Fitting an antibody to the flagellar secretion chaperone FliS

A protein surface that mixes oily and charged side chains poses two problems at once. A binder has to cover the nonpolar groups closely, and it has to compensate any charge that it cuts off from water. The target here, the flagellar secretion chaperone FliS from Acidobacteriota, presents such a surface along its helices. Every structure and binding change below comes from a computational assessment of predicted interfaces, and none is measured.

The target sequence is: MNPNYGGTAANHYLIQQINGASPERLMFMLLEGAQKFLLQAIAAVRRRDIATRARMVNRVSSIVEELAIRLNHEEGGELVGNLTRIYDWWLKELFEASQRNEAERLETIERQIAEMKTAWAELDQRQSTTQASPLSAQGLVG

The starting binder, an antibody Fv, is: VH: QVQLVQSGAEVKKPGASVKVSCKASGYTFTSYIMHWVRQAPGQGLEWMGYINPSNGETKYNEKFKGKATMTSDTSASTAYMELSSLRSDDTAVYYCAREDLLDKSLAYWGQGTTVTVSS VL: DIVMTQSPSTLSASVGDRVTITCKASQSVVFDFAWYQQKPGKAPKLLISDADVLESGVPSRFSGSGSGTEFTLTISSLQPDDFATYFCQQVFLTPYTFGQGTKLEIK

The predicted pose of the binder on its target:
């Protein structure tokens, strides 16, 4: 399920602009990094490597905090509110699942990160296609 | 065993162009992004851009747009970088470098190609 | 562009010393950060990726730490082979900028 589909133009307003990447691409990149470290944390849980699990979960939490900081609360409306609630839930769940060494709870977060990563990738692809819009083809956009 | 072998040193006059090659072996060429990095004499490292050999997509450091053109030949497993309208401040060593498997750090480097631009 | 600032620019040390090199980023690069070693006339060699992951074949006396905007390379007991120039690099956002370098010299 892709809860991030609110409207055609809203996606670049969801994320504070930064140099070097589209907002959608940036969210994808952060989620990709979070997924990488979370998979390492899950593997560490299964081999009972407490130090590695704790280190990797802390990295995932740091990335989720970065996702939250980059949201544009002034312009994002209800969709940004929903994302904030998801990120807050991830941070709480990461902490609790790690403290209790519960692989299944971490795996649930990993699946949710994967779904959101896919949603941002689709939005990034649509934004790239939209940049070659019919307005440019007609010569009406200055 | 991953190897990146670059073309030999070049001496050029201002206004000329040069095309540096980087032949890859020991891995699937189209599976990894190739970067170009320069180092002027006595100076640090400067990222120039990359090419994705699977689709030809490039990303340039704005500083080198119009100066550098990155291409690849997948049948030869070779990346190229052409520098146009050479000036004396283009004198440098130019490296190709391949990304690591799981991140964007540069795990494998060519030996470097020295380009000297002098009148 | 994300500016990477290394300190110190030059460091004199003796074999056996513990050495620390710092790199600061002008904005968060999260964990997308690497350290390289370069000897005269040679290509750079990747030492550490993801801020603290030691690359295969790199001696265990090398370690990395940090996240966000501040990163540290430590050599726990300096060996003769370690006298070189060290560069940091962020790989978070293009252009993937390097620090200016730290030259590690024998005292």
């Amino acid at each position: 399920m892709n809860p991030n589909y609110g409207g055609t133009a809203a996606n670049h307003y969801l994320i504070q602009q930064i140099n070097g990447a589209s907002p959608e691409r940036l969210m994808f990149m952060l989620l990709e990094g979070a997924q990488k470290f979370l998979l390492q944390a899950i593997a560490a849980v299964r081999r009972r490597d407490i130090a590695t699990r704790a280190r990797m979960v802390n990295r995932v939490s740091s990335i989720v905090e970065e996702l939250a900081i980059r949201l544009n609360h002034e312009e994002g409306g209800e969709l940004v509110g929903n994302l904030t609630r998801i990120y807050d839930w991830w941070l709480k769940e990461l902490f609790e699942a790690s403290q209790r060494n519960e692989a299944e709870r971490l795996e649930t977060i990993e699946r949710q990160i994967a779904e959101m990563k896919t949603a941002w990738a689709e939005l990034d692809q649509r934004q790239s296609t939209t940049q070659a819009s019919p307005l440019s083809a007609q010569g009406l956009v200055g | 065993q991953v190897q990146l072998v670059q073309s030999g040193a070049e001496v050029k006059k201002p206004g000329a162009s040069v095309k540096v090659s980087c032949k890859a072996s020991g891995y699937t060429f189209t599976s990894y992004i190739m970067h170009w990095v320069r180092q002027a004499p006595g100076q640090g490292l400067e990222w120039m851009g990359y090419i994705n050999p699977s689709n030809g997509e490039t990303k340039y450091n704005e500083k080198f747009k119009g100066k550098a053109t990155m291409t690849s030949d997948t049948s030869a497993s070779t990346a190229y970088m052409e520098l146009s309208s050479l000036r004396s401040d283009d004198t440098a060593v130019y490296y190709c470098a391949r990304e690591d498997l799981l991140d964007k750090s540069l795990a494998y480097w060519g030996q470097g190609t020295t380009v000297t631009v002098s009148s | 562009d994300i500016v990477m600032t290394q300190s110190p620019s030059t460091l004199s040390a003796s074999v056996g010393d513990r050495v620390t090199i710092t790199c600061k980023a002008s904005q968060s690069v999260v964990f997308d950060f690497a350290w390289y070693q370069q000897k005269p006339g040679k290509a750079p060699k990747l030492l550490i990726s993801d801020a603290d992951v030691l690359e295969s074949g790199v001696p265990s006396r090398f370690s990395g730490s940090g996240s966000g905007t501040e990163f540290t390379l430590t050599i726990s007991s300096l060996q003769p082979d370690d006298f070189a120039t060290y560069f940091c690099q962020q790989v978070f956002l293009t252009p993937y900028t390097f620090g200016q370098g730290t030259k590690l010299e024998i005292k």

Binder residues are marked HC or LC for the heavy or light chain, and unmarked residues belong to FliS. Numbering is sequential along each chain. Each candidate is built on and compared with the baseline, the best design so far.

Does LC F31S/D52K/L93M improve complementarity with the target? No, predicted binding worsens sharply. In the baseline, LC F31 rests against F37, R59, S62 and I63, LC D52 forms salt bridges with R55 and R59, and LC L93 touches I18. The candidate cannot be placed reliably, so its contacts are unknown. Losing an aromatic ring and bringing a positive lysine toward two arginines are both plausible costs.

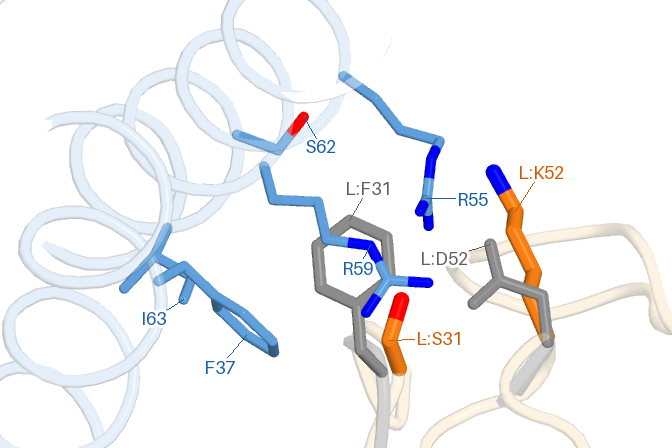
LC F31S/D52K is laid onto the baseline pose near F37, R55, R59, S62 and I63, with old side chains gray, new ones orange and target residues blue. Throughout, dashed lines are the polar contacts of just the one model drawn; the discussion ignores those that don't recur across predictions.

Is HC L102W with LC V30I/L93N predicted to improve on the baseline? No, the two are roughly equal, and the baseline stays. HC W102 only grazes K36 and Q40, much as the leucine grazes K36. In a shifted pose, LC I30 keeps I63 but trades E66 for L30, LC N93 meets M29 instead of I18, and LC D50 gains contact with F37. These exchanges seem to bring no net benefit.

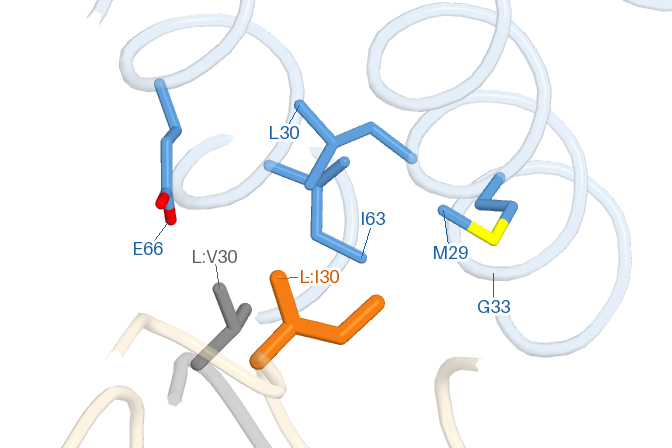
LC V30I is shown with M29, L30, G33, I63 and E66.

Is LC S28D/F31M/L93F harmful or helpful? Harmful, according to the prediction. The binder takes a different pose, in which LC M31 lies against R55, away from the phenylalanine's partners. LC F93 loses I18 and finds no lasting replacement, while LC D28 lacks even the serine's faint contact with E66 and R70. A flexible methionine may locate the binder less well than a rigid ring, although the other mutations could share the blame.

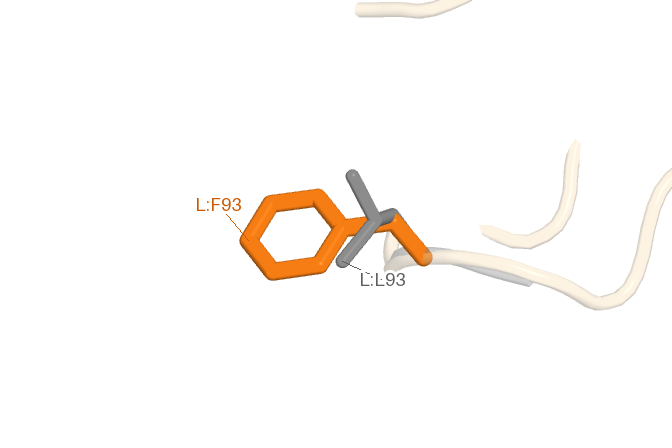
LC L93F is shown with the old binder laid onto the new pose and no target residue close enough to draw.

Would LC S28G/D50E/L93I strengthen the binder's grip? No, the modelled grip is far weaker, and no dependable pose emerges. Baseline LC D50 makes a salt bridge with K36 and a backbone hydrogen bond with R59. Glutamate keeps the charge but adds a carbon, which may spoil that geometry. Glycine at LC 28 could also loosen its loop, and isoleucine at LC 93 could fit I18 differently.

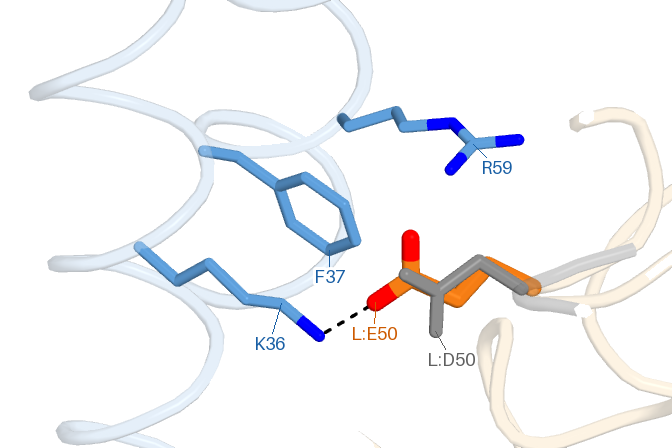
LC D50E is shown with K36, F37 and R59.

What would you expect HC S31D/L102Y with LC V53D to do to binding? Strengthen it, the model predicts, so this candidate becomes the baseline. LC V53 has no regular partner, whereas LC D53 forms a salt bridge with R55. HC 31 still makes no lasting contact, and HC 102 still only brushes K36. As the pose shifts, LC D50 gains F37 and LC V30 loses E66. The new charge pair is the likeliest explanation, though it is not tested alone.

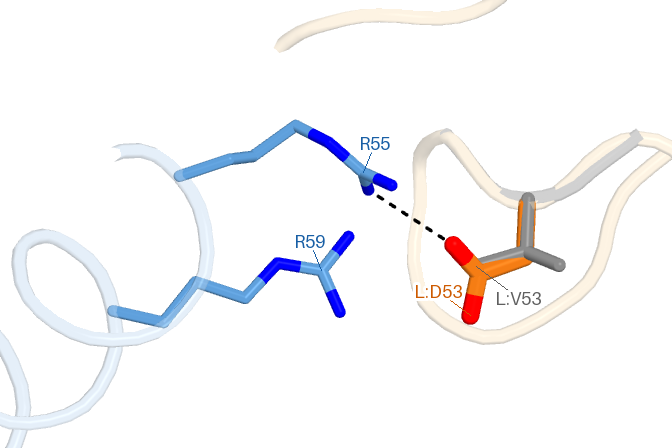
LC V53D is shown near R55 and R59, with the old binder laid onto the new pose.

Does LC D52E improve complementarity at the interface? Yes, predicted binding improves, and the mutation is carried forward. The aspartate pairs with both R55 and R59, but the longer glutamate pairs only with R59. The pose adjusts, and HC Y102 gains a backbone hydrogen bond with K36. Meanwhile LC D50 loses its hydrogen bond with R59, and LC D53 leaves R55 and pairs with R59. The extra reach may let the whole binder sit more comfortably, even as some contacts disappear.

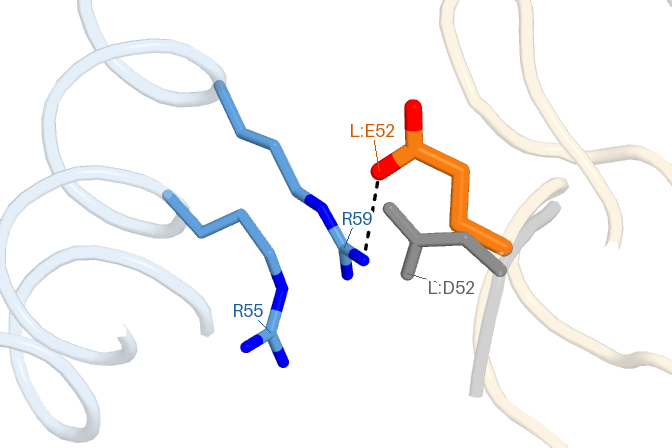
LC D52E is shown with R55 and R59.

Is HC Y102E with LC F31L/F92L predicted to be an improvement? No, it is a step backward. HC E102 preserves the backbone hydrogen bond with K36. In the shifted pose, however, LC L31 keeps F37 and R59 while losing S62 and I63, and LC L92 touches only L26, where the phenylalanine covers M29, L30 and R70. Leucine is hydrophobic too, but probably lacks the breadth to fill in for these rings.

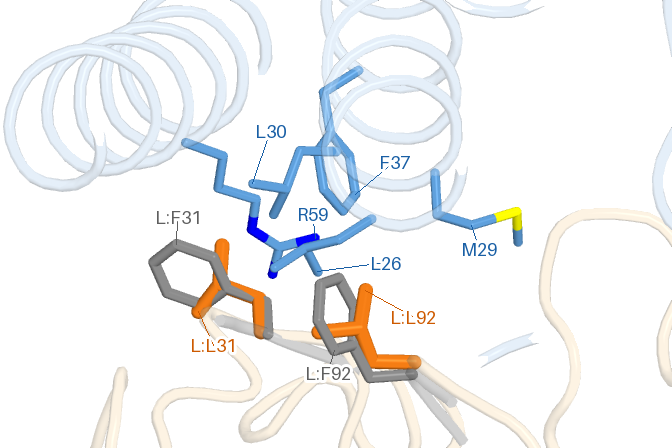
LC F31L/F92L is shown near L26, M29, L30, F37 and R59, with the old binder laid onto the new pose.

Is HC Y102E with LC D53W/L93Y harmful or helpful? Very harmful in the model, which finds no convincing placement. The baseline residues contact K36, R59 and I18, respectively. Tryptophan cannot replace the salt bridge between LC D53 and R59, and the two new light-chain rings may crowd the interface, but without a pose the cause remains uncertain.

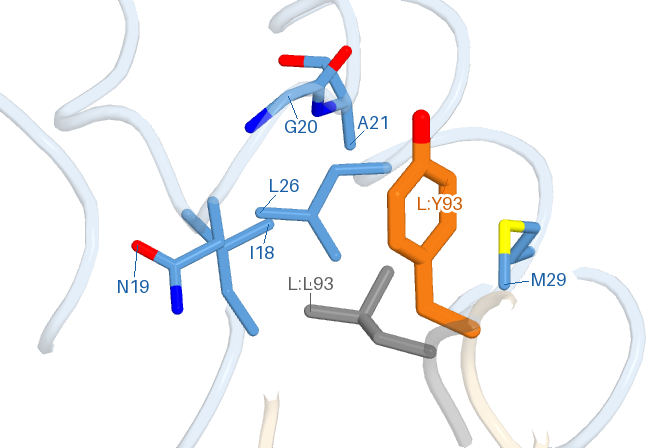
LC L93Y is shown with I18, N19, G20, A21, L26 and M29.

Would HC S105A with LC E52D/Y96L tighten the hold on FliS? No, it is predicted to loosen it. Neither HC 105 nor LC 96 engages the target consistently, before or after. With aspartate back at LC 52, the pose shifts, LC D52 and LC D53 regain R55, and LC D50 recovers its hydrogen bond with R59. This fits the earlier preference for glutamate, although the other mutations could act indirectly.

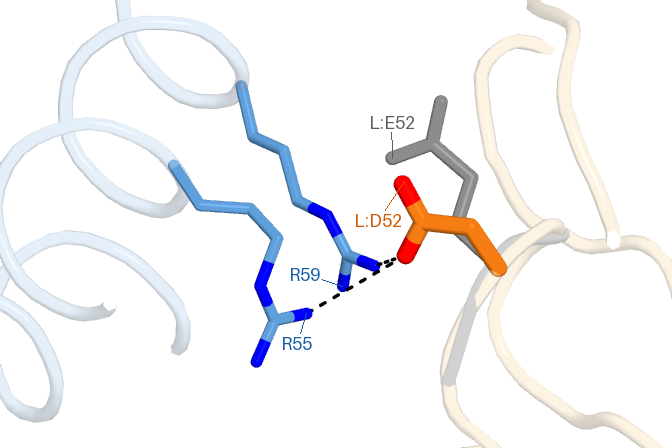
LC E52D is shown near R55 and R59, with the old binder laid onto the new pose.

What effect, if any, would you expect from LC V30W/F31Y/D53Q? Probably much weaker binding, with no trustworthy pose computed. Baseline LC V30 sits against I63 and E66, where tryptophan may be too bulky. Tyrosine adds a hydroxyl to the closely packed ring at LC 31, and glutamine removes the charge that LC D53 offers R59. Any of these could contribute.

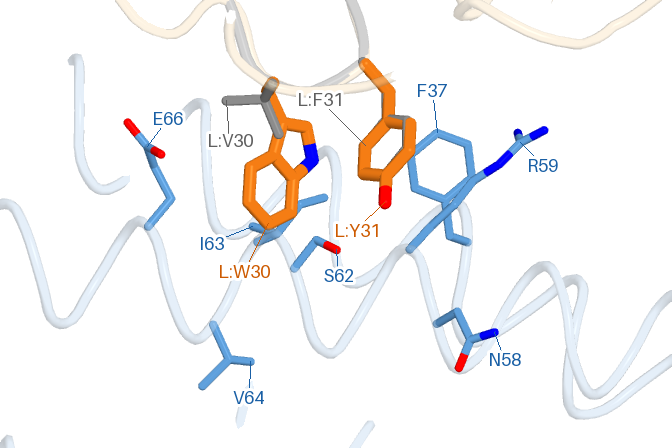
LC V30W/F31Y is laid onto the baseline pose near target residues including F37, R59, S62, I63 and E66.

Does LC F31D/D50F/D53E make a better match to the target? No, predicted binding is far worse, and the binder's position is unresolved. Aspartate at LC 31 would put a charge where the ring meets nonpolar F37 and I63, while phenylalanine at LC 50 cannot form the salt bridge with K36. The binder still has a ring and an acid, but where each sits appears to matter. The part played by lengthening LC D53 is unclear.

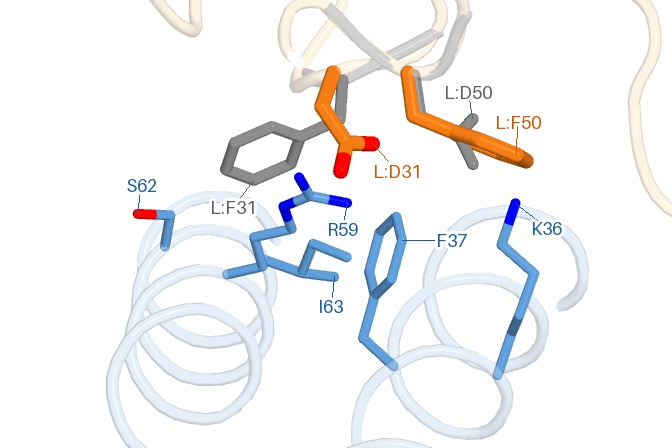
LC F31D/D50F is laid onto the baseline pose near K36, F37, R59, S62 and I63.

Is LC V30P/E52D/D53E predicted to outdo the baseline? No, it falls behind. Valine at LC 30 fits against I63 and E66, whereas proline only skims them and L30. LC D52 again pairs with both arginines, LC E53 switches from R59 to R55, and LC D50 regains its hydrogen bond with R59. Looser packing and the shorter acid at LC 52 are both reasonable suspects.

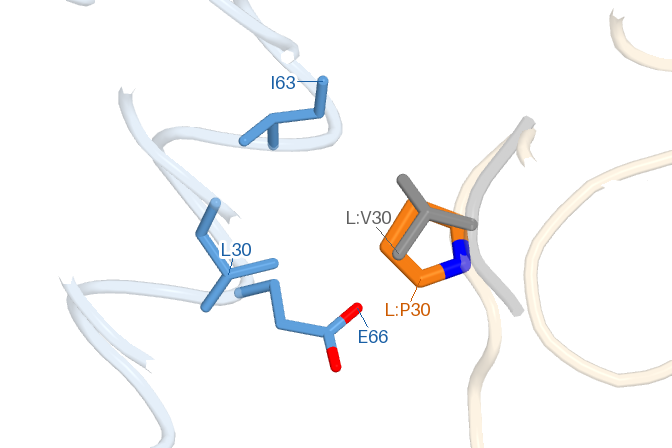
LC V30P is shown with L30, I63 and E66.

Is LC D50G harmful or helpful? Severely harmful, by prediction, leaving no credible pose. Glycine removes the side chain that pairs with K36 and leans on F37, and it may also make the loop more flexible. Because this mutation comes alone, it shows directly how much the modelled interface depends on LC D50.

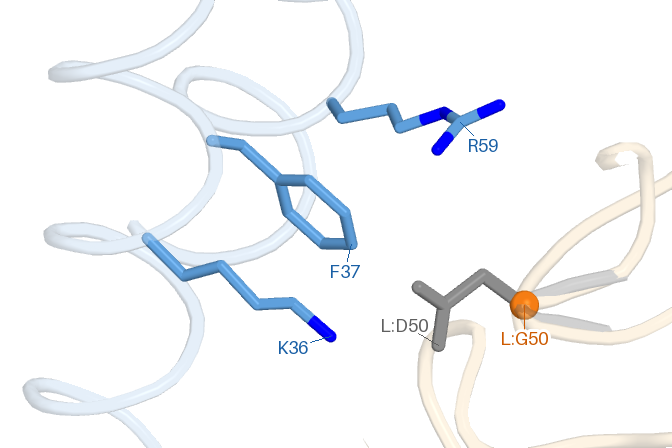
LC D50G is laid onto the baseline pose near K36, F37 and R59.

Would LC D50I/F92L/T94K strengthen the grip? No, the computed grip weakens greatly, and the candidate has no reliable placement. Isoleucine at LC 50 might still touch F37, but it offers K36 no charge. LC F92L also shrinks the side chain covering M29, L30 and R70, and LC T94K adds a long, charged group near G20. Every candidate that replaces LC D50 fares very badly, so that loss may be explanation enough.

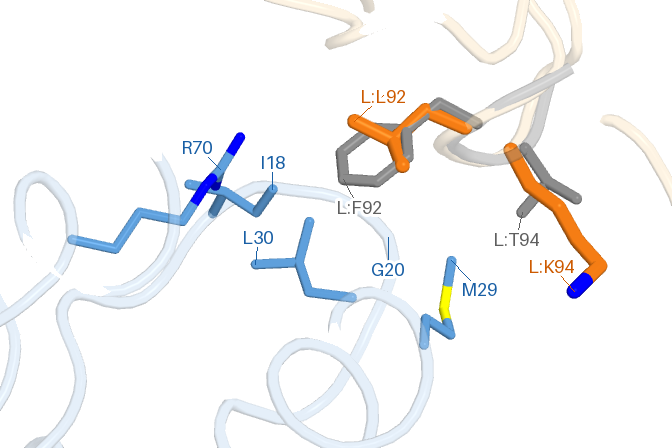
LC F92L/T94K is laid onto the baseline pose near I18, G20, M29, L30 and R70.

What would you expect HC Y102Q/D103T with LC F31W to do to binding strength? Increase it, the model suggests, and all three mutations are kept. LC W31 retains F37, R59 and I63 and turns simple contact with S62 into a hydrogen bond. HC Q102 keeps the backbone hydrogen bond with K36, which HC 103 only grazes before and after. The pose shifts, moving LC V30 from I63 to L30. Tryptophan's broad ring and NH donor plausibly suit this partly polar patch, though the heavy-chain mutations may contribute.

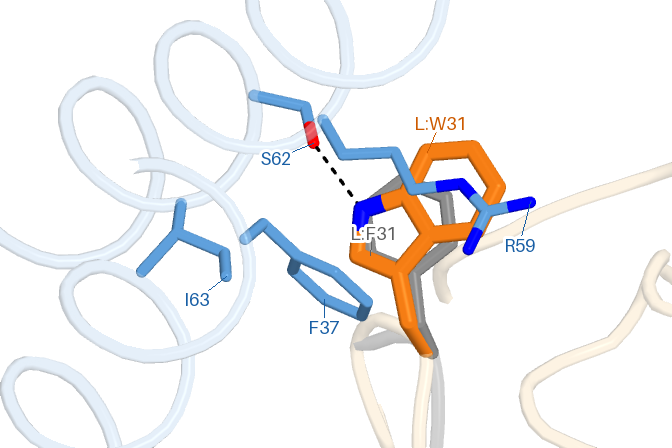
LC F31W is shown near F37, R59, S62 and I63, with the old binder laid onto the new pose.

The best design of the series carries HC S31D/L102Q/D103T and LC F31W/D52E/V53D. It ranks far above the start in predicted binding, and its interface is modelled with confidence.

Its sequence is: VH: QVQLVQSGAEVKKPGASVKVSCKASGYTFTDYIMHWVRQAPGQGLEWMGYINPSNGETKYNEKFKGKATMTSDTSASTAYMELSSLRSDDTAVYYCAREDLQTKSLAYWGQGTTVTVSS VL: DIVMTQSPSTLSASVGDRVTITCKASQSVVWDFAWYQQKPGKAPKLLISDAEDLESGVPSRFSGSGSGTEFTLTISSLQPDDFATYFCQQVFLTPYTFGQGTKLEIK

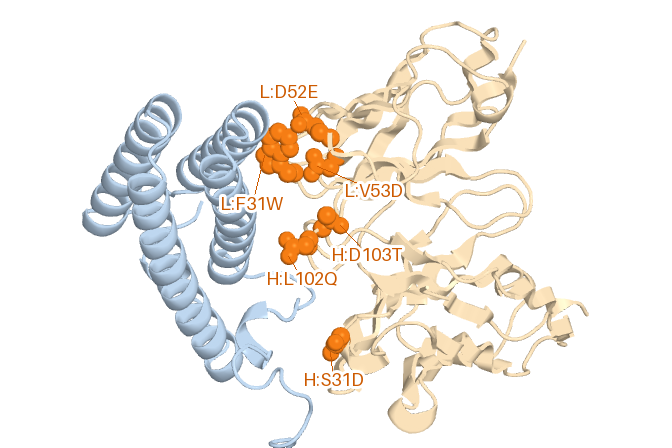
The whole final complex shows FliS in pale blue, the binder in pale orange and the side chains that differ from the start as orange spheres.

The predictions favor an interface carried mainly by the light chain. Its charged part calls for aspartate at LC 50 beside K36 and F37, with glutamate at LC 52 and aspartate at LC 53 facing R59. The first two preferences rest on single mutations and are the best supported. Its nonpolar part favors a broad aromatic at LC 31, with tryptophan also bonding to S62, and phenylalanine at LC 92 over L26, M29 and L30. Medium-sized hydrophobic residues at LC 30 and LC 93 complete the packing. HC 102 seems less particular, since its backbone hydrogen bond with K36 survives several side chains.

The predictions argue against replacing LC D50 and, less directly, against shrinking the rings at LC 31 and LC 92, crowding LC 30, or facing the arginines with positive or neutral side chains in place of acids. Extra salt bridges to R55 do not guarantee a gain, so the placement of each acid appears to matter along with its charge.